Reading a nanobody interface with a NUMOD4 domain-containing protein

The target, a NUMOD4 domain-containing protein from Pseudomonadaceae: MTTPAENITKEGIEVKPGQVWEDLDKRGYGRQCKVMSIEDGKANMQHYARGRLGSKTTVSIRRMHTHSTGWKLVSQ

The starting binder, a nanobody (VHH): QVQLQESGGGLVQPGSSLRLSCAASGFTFSKYNMHWVRQAPGKGPEWVSIIWGNSGLENYATSVKGRFSISRDNPSKTLYLQMNSLRPEDSAVYYCARGEYPNDGYGPPGGDFKYRGQGTQVTVSS

A model of the two together, with the target as the first chain:
């Protein structure tokens, strides 16, 4: 078993705790979320702005790439 | 039943400020994401801003970012929009809108909300 490949997006970005990602789905109104932990190829994230944390969400790392309902890395 | 009542609109000159209010009733205000949406004559609704119910985090459409500020006062069940540096293109009817479910993560992308008020007119012209 190796977790590194399942933690890498289609664009070759390794998803790690502490990263901030932008939700590209327009239904999310431009929210940014911080990765809190990684489990089974999924990122456990919380809505994040200016040091404050909000709602939790879990996203499959395979979906964390740029497309109309994808995600974009904002900061390491 | 959900009721939303906007106020504070008016006729102002470019560069002016206005503060819109929205009085809410009929639901647990603090648990819902709240939005401002605007609609100019002959155009579809345009989402303007959100303030998330559970966190108080906010976001804005790129066209108003840096000029508009959304806020809420949960004890008084009131939503606000502070509009600074107003431009003619900000002229529209402004609607206060509620998310469909408590603390939902997603909502309608085009600003076509099920729960919105009657609106307040903002006109920016010289």
């Amino acid at each position: 078993m190796t977790t590194p490949a399942e933690n890498i997006t289609k664009e070759g970005i390794e998803v790690k705790p502490g990263q901030v990602w932008e939700d590209l789905d327009k239904r999310g109104y431009g929210r940014q979320c911080k990765v809190m932990s990684i489990e089974d190829g999924k990122a456990n994230m919380q809505h994040y702005a200016r040091g404050r944390l909000g709602s939790k969400t879990t996203v499959s790392i395979r979906r964390m790439h740029t497309h109309s309902t994808g995600w974009k890395l904002v900061s390491q | 039943q959900v009721q939303l009542q906007e106020s504070g609109g008016g006729l102002v000159q470019p560069g002016s400020s206005l503060r819109l209010s929205c009085a809410a009733s009929g639901f647990t205000f603090s648990k819902y994401n709240m939005h401002w949406v605007r609609q100019a004559p002959g155009k579809g609704p345009e989402w303007v801003s959100i303030i998330w119910g559970n966190s108080g985090l906010e976001n804005y459409a790129t066209s108003v970012k840096g000029r508009f500020s959304i806020s809420r006062d949960n004890p008084s069940k009131t939503l606000y929009l502070q509009m600074n540096s107003l431009r003619p293109e900000d002229s529209a009817v402004y609607y206060c809108a509620r998310g469909e479910y408590p603390n939902d993560g997603y909502g309608p992308p085009g600003g076509d909300f099920k729960y919105r008020g009657q609106g307040t007119q903002v006109t920016v012209s010289s």

One part of the target site runs from Asp23 to Arg31 and includes a short helix followed by a loop bearing Tyr29. The other runs from His47 to Ser55, along two strands with Arg50 in the loop between them. The binder meets the first part with CDR3 and residues from CDR1, CDR2 and the framework, and the second with CDR2.

All mutations are in the binder, and numbering is sequential along each chain, not by an antibody scheme. Structures and binding outcomes alike are computed, and none has been tested by experiment.

Suppose the first round introduces p.Ile50Asp. What happens to binding? Predicted binding falls sharply. Ile50, in CDR2, lies against target Tyr29. The variant cannot be placed reliably on the target, so its contacts are unknown, but burying a carboxylate where a hydrocarbon meets an aromatic ring is probably costly. The starting design is kept.

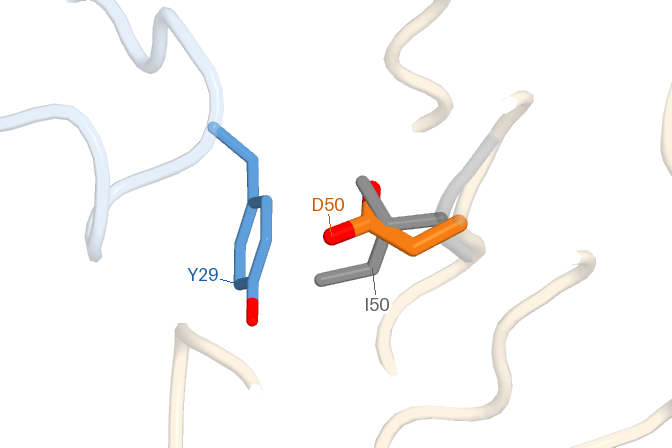
The p.Ile50Asp variant is laid onto the earlier design's pose near target Tyr29, with the old side chain gray, the new one orange and the target blue. The close-ups each come from a single predicted structure, whose polar contacts are dashed; a bond that most other predictions lack is treated as absent in the text.

Does p.Glu58Asp leave binding unchanged? No, predicted binding goes up, and this becomes the best design so far. Either acid at this CDR2 position forms a salt bridge with target Arg50, so the contacts alone do not explain the gain. The shorter aspartate may give up less freedom of motion on binding.

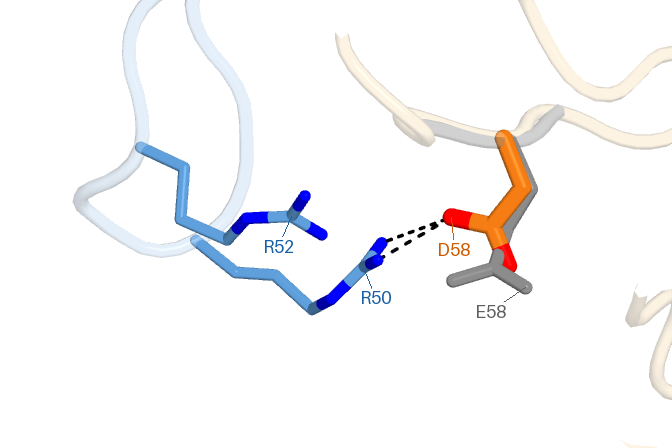
The mutation p.Glu58Asp is shown with target Arg50 and Arg52.

Is binding lost with p.Tyr106Phe? Yes, it is predicted to decline, so tyrosine stays. In CDR3, Tyr106 hydrogen-bonds to target Asp23 and rests against Asp23, Asp25, Arg27 and Gly28. Phenylalanine lacks the hydroxyl and keeps only the Arg27 contact. The hydrogen bond probably helps seat the ring across this polar patch.

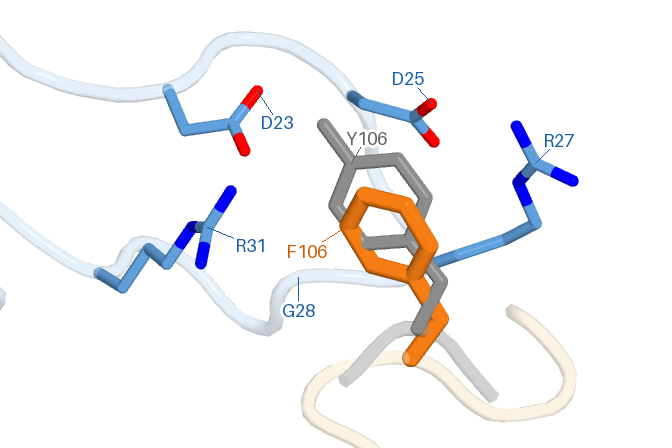
The mutation p.Tyr106Phe is shown with target Asp23, Asp25, Arg27, Gly28 and Arg31.

What happens to binding when p.Asp58Trp is introduced? Modelled binding stays about level, and Asp58 is retained. Tryptophan gives up the salt bridge to target Arg50 but lies against that residue and makes a backbone hydrogen bond with it. One way of engaging arginine seems to compensate for the other.

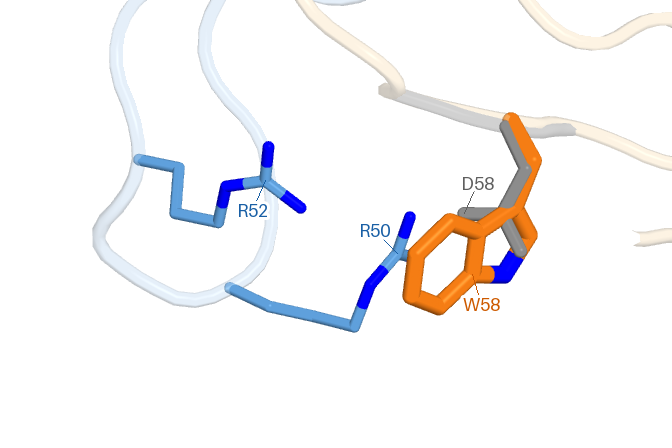
The mutation p.Asp58Trp is shown with target Arg50 and Arg52.

Does p.Ser55Asp leave binding as it is? No, computed binding rises, and the mutation is carried forward alongside Asp58. The binder's Ser55, in CDR2, makes only a backbone hydrogen bond with target Arg52. Aspartate instead hydrogen-bonds to target His47 and to both the side chain and backbone of target Ser55, fitting against those residues and Gly54.

A carboxylate can accept several hydrogen bonds at once, which likely suits this cluster of donors. Elsewhere, binder Leu57 gains contact with target Tyr48, and binder Tyr106 with target Arg31.

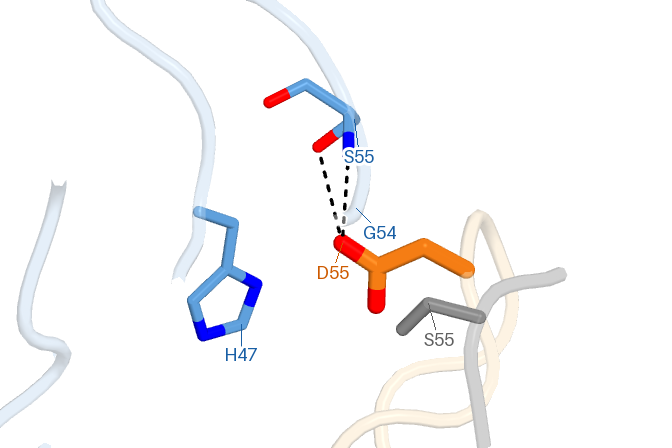
The binder mutation p.Ser55Asp is shown with target His47, Gly54 and Ser55.

Is binding lost with p.Gly105Pro? No, a gain is predicted, and Pro105 joins Asp55 and Asp58 in the best design so far. Glycine at this CDR3 position only grazes target Arg31, whereas the proline ring sits against it. The added contact is a plausible source of the gain, although proline may also stiffen the loop.

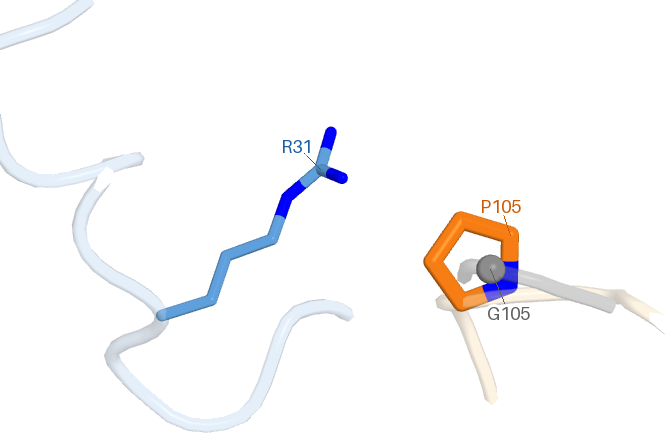
The mutation p.Gly105Pro is shown with target Arg31.

The next round introduces p.Tyr106Lys. How does binding respond? It decreases in the prediction, and the mutation is dropped. Tyr106 by now hydrogen-bonds to both Asp23 and Arg31 of the target. Lysine forms salt bridges with target Asp23 and Asp25 but brings a positive charge close to Arg31, which also loses its contact with binder Pro105.

Binder Gly110 gains a backbone hydrogen bond to target Tyr29, but this does not make up the difference. A patch of mixed charge appears better served by a neutral ring with a hydroxyl.

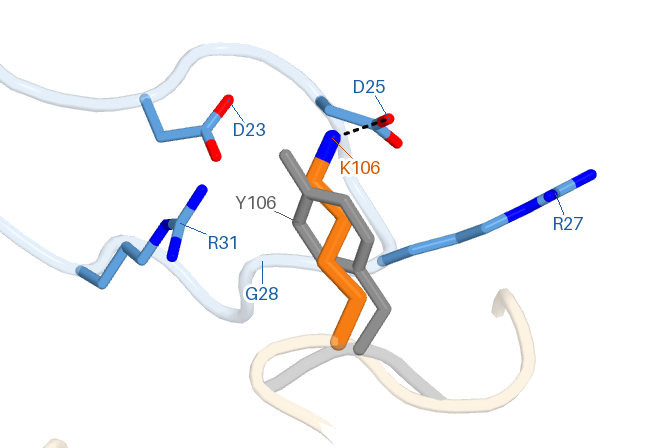
The mutation p.Tyr106Lys is shown with target Asp23, Asp25, Arg27, Gly28 and Arg31.

Is binding unchanged by p.Gly107Met? No, predicted binding drops steeply, so glycine stays. Gly107, in CDR3, makes a backbone-to-backbone hydrogen bond with target Arg27. Methionine keeps that bond and adds contact with target Tyr29, while binder Tyr106 stops packing against target Arg31. These modest changes hardly explain so large a loss, but a side chain here may crowd or strain the loop.

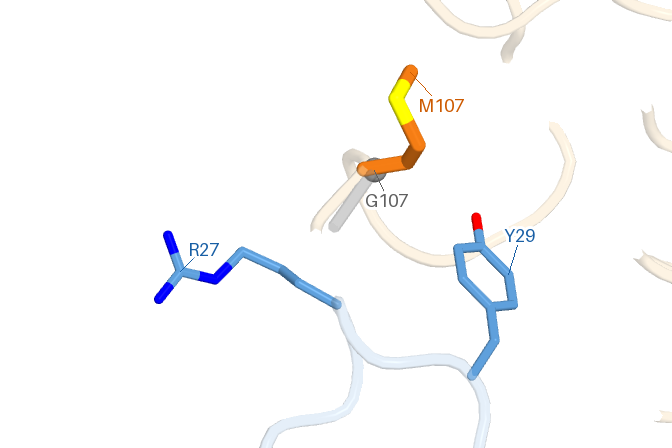
The mutation p.Gly107Met is shown with target Arg27 and Tyr29.

Does binding suffer with p.Leu57Trp? Yes, a large decline is predicted, and leucine is kept. Leu57, in CDR2, nestles against target His47, Tyr48 and Arg52. Tryptophan keeps His47 but trades the other two for Gly30, Arg31 and Ala49.

Two backbone hydrogen bonds appear elsewhere, yet binder Trp52 loses its packing against target Tyr29, as does binder Asp55 against target His47 and Gly54. The bulky ring seems to fit only at its neighbours' expense.

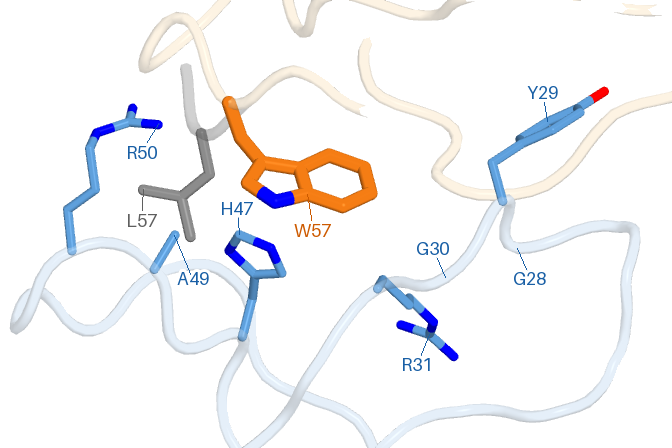
The mutation p.Leu57Trp is shown with target residues including Tyr29, Gly30, Arg31, His47 and Ala49.

Suppose p.Gly107Arg is introduced. What happens to binding? Modelled binding falls far below that of the best design so far. Arginine reaches target Tyr29, but the backbone bond to target Arg27 disappears. Binder Pro105 no longer lies against target Arg31, nor binder Tyr106 against target Asp23 and Gly28, which suggests that the long side chain displaces this stretch of CDR3.

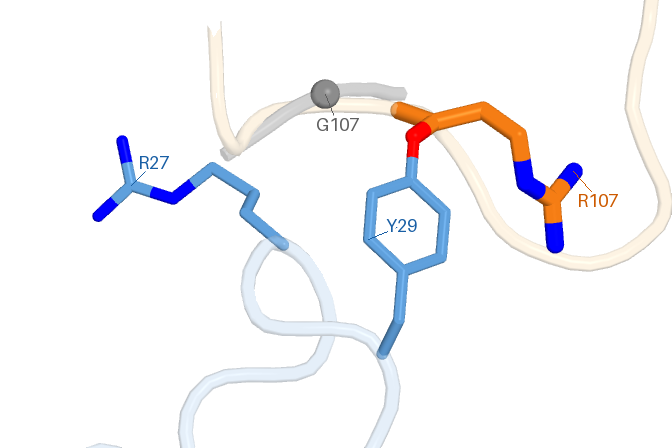
The mutation p.Gly107Arg is shown with target Arg27 and Tyr29.

Does p.Gly107Leu leave binding unchanged? No, computed binding goes down sharply, and Gly107 remains. Leucine also touches target Tyr29 and forfeits the Arg27 bond and the same neighbouring contacts, though binder Leu57 picks up target Gly54. Since methionine, arginine and leucine all fare badly, the likely problem is bulk or backbone geometry more than charge.

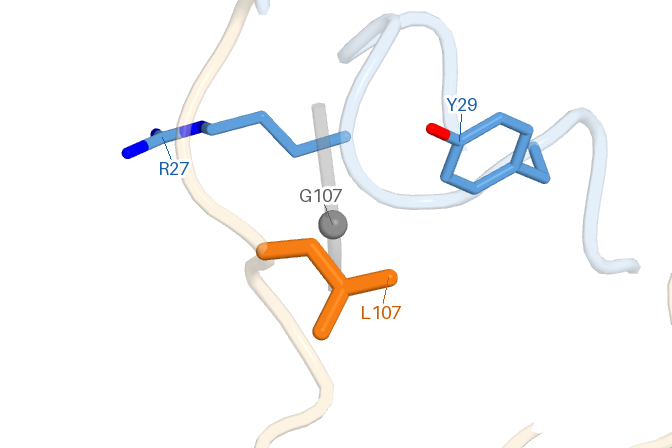
The mutation p.Gly107Leu is shown with target Arg27 and Tyr29.

Is binding lost with p.Leu57Asn? Yes, the predicted loss is large, and the mutation is set aside. Asparagine touches target His47 and Ala49 and hydrogen-bonds to Arg52, but lacks leucine's packing against Tyr48 and Arg52. Binder Asp55 gains a backbone bond with target Arg52 while losing its packing against target Ser55. Extra polar bonds apparently cannot replace a snug hydrophobic fit here.

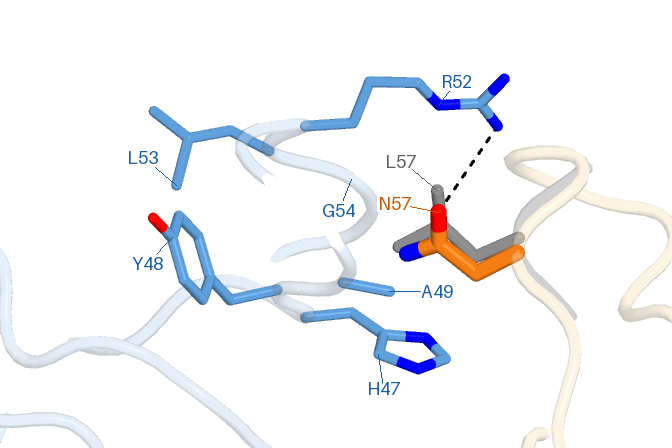
The mutation p.Leu57Asn is shown with target residues including His47, Tyr48, Ala49 and Arg52.

What does introducing p.Asn54Asp do to binding? It is predicted to stay about the same, so Asn54 is kept. Both side chains at this CDR2 position hydrogen-bond to target Ser55. Each has an oxygen that can accept such a bond, and the added charge seems to matter little.

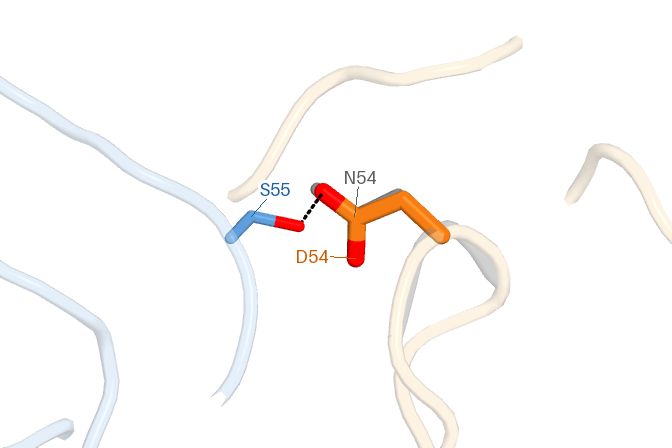
The mutation p.Asn54Asp is shown with target Ser55.

Does p.Pro105His leave binding unchanged? Yes, predicted binding is essentially level, and proline stays. Histidine preserves the packing against target Arg31 and adds a hydrogen bond to it, with no clear benefit. Because it matches proline without locking the backbone, contact with Arg31 may matter more here than rigidity.

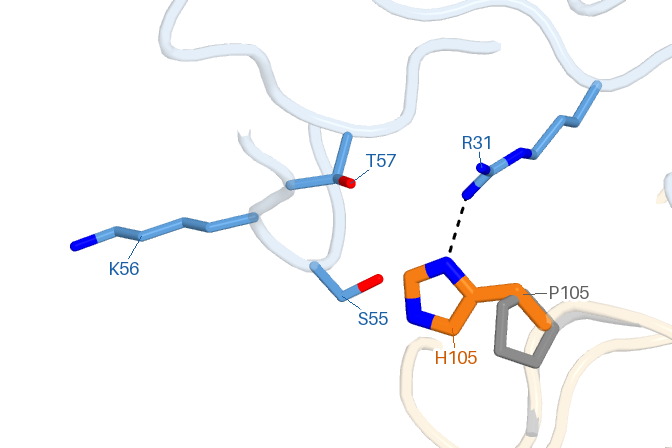
The mutation p.Pro105His is shown with target Arg31, Ser55, Lys56 and Thr57.

Is binding lost with p.Pro108Trp? Yes, modelled binding declines greatly, so Pro108 is retained. The backbone of this CDR3 proline hydrogen-bonds to target Tyr29. Tryptophan loses that bond and leans on target Arg27 instead, while binder Tyr106 lets go of target Asp23 and binder Pro105 of target Arg31. The compact proline probably supports a loop shape on which several contacts depend.

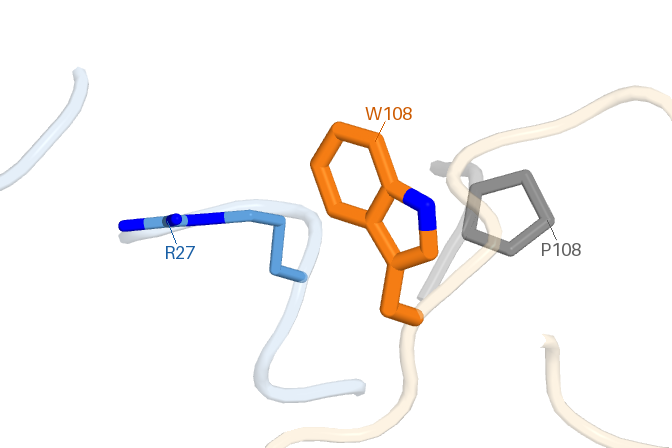
The mutation p.Pro108Trp is shown near target Arg27, with the old binder laid onto the new pose.

Another round introduces p.Leu57Ile. What happens to binding? Computed binding holds about steady, and leucine remains. Isoleucine meets the same target residues, His47, Tyr48 and Arg52, and binder Asp55 and Gly56 gain backbone hydrogen bonds with Arg52. Taken with the tryptophan and asparagine variants, this points to a preference for a medium-sized aliphatic side chain.

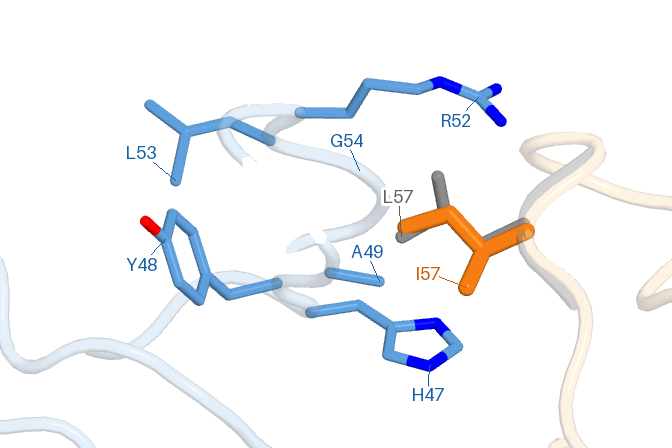
The mutation p.Leu57Ile is shown with target residues including His47, Tyr48 and Arg52.

Is binding unchanged by p.Trp52Leu? No, it is predicted to fall a long way, and tryptophan stays. Trp52, in CDR2, spans both parts of the site by touching target Tyr29, Arg31 and His47. Leucine reaches only His47.

Binder His35 and Ile50 also come away from target Tyr29, and binder Asp55 loses its hydrogen bond to target His47, while binder Leu57 gains target Leu53 and Gly54. The broad indole ring likely holds the surrounding interface in register.

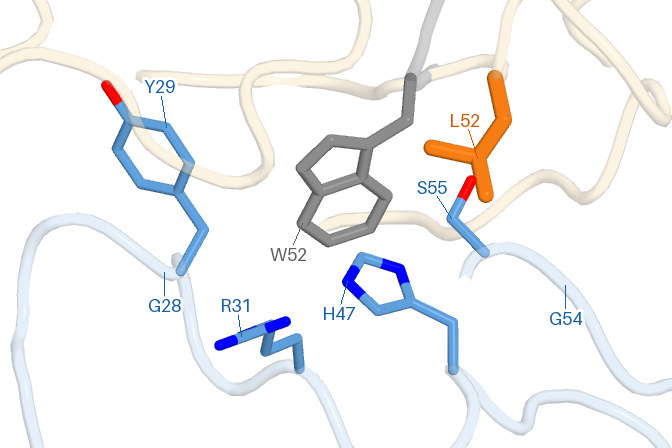
The mutation p.Trp52Leu is shown with target residues including Tyr29, Arg31 and His47.

Is binding lost with p.Asp58Trp, now that the binder carries Asp55 and Pro105? No, predicted binding is roughly preserved, and Asp58 stays. Tryptophan again exchanges the salt bridge with target Arg50 for packing and a backbone hydrogen bond, so the trade looks even in both backgrounds.

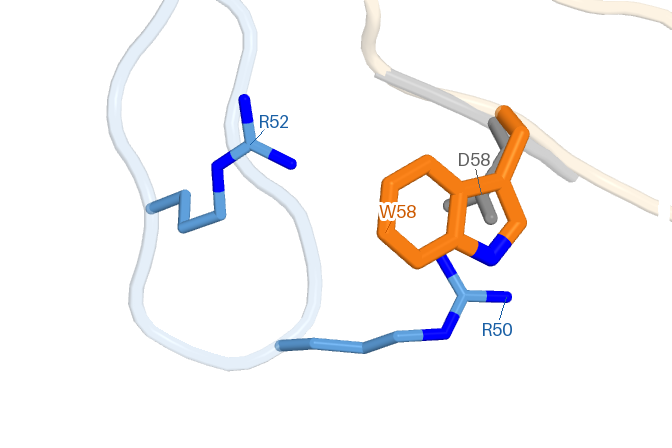
The mutation p.Asp58Trp is shown beside target Arg50 and Arg52.

The best design overall carries p.Ser55Asp + p.Glu58Asp + p.Gly105Pro. It is predicted to bind far better than the start, and its interface is modelled with confidence.

Its sequence is: QVQLQESGGGLVQPGSSLRLSCAASGFTFSKYNMHWVRQAPGKGPEWVSIIWGNDGLDNYATSVKGRFSISRDNPSKTLYLQMNSLRPEDSAVYYCARGEYPNDPYGPPGGDFKYRGQGTQVTVSS

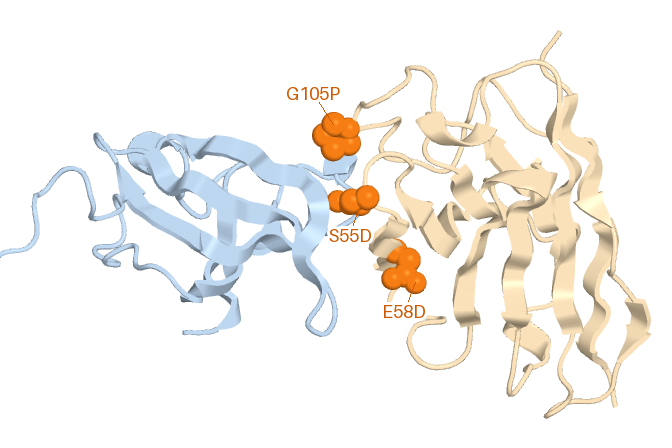
The whole final complex is shown with the target pale blue, the binder pale orange and the side chains that differ from the start as orange spheres.

The predictions favor a binder that surrounds target Tyr29 with a hydrophobic Ile50 and a broad aromatic Trp52. Binder His35, Trp47 and Phe113 also touch that tyrosine, and Asn59 bonds to its backbone, though these positions are not varied. Along the target's strands, the favored CDR2 has aspartate at 55 for hydrogen bonding, leucine or isoleucine at 57 for packing, and asparagine or aspartate at 54. At 58, either aspartate or tryptophan serves to engage target Arg50.

In CDR3, the predictions favor proline or histidine at 105 against target Arg31, tyrosine at 106 between target Asp23 and Arg31, and Gly107 and Pro108 for backbone bonds to target Arg27 and Tyr29. They argue against an acid at binder position 50, a smaller aliphatic residue at 52, an oversized or polar one at 57, loss of the hydroxyl or a positive charge at 106, and added bulk at 107 or 108, even where the new side chain makes contacts of its own.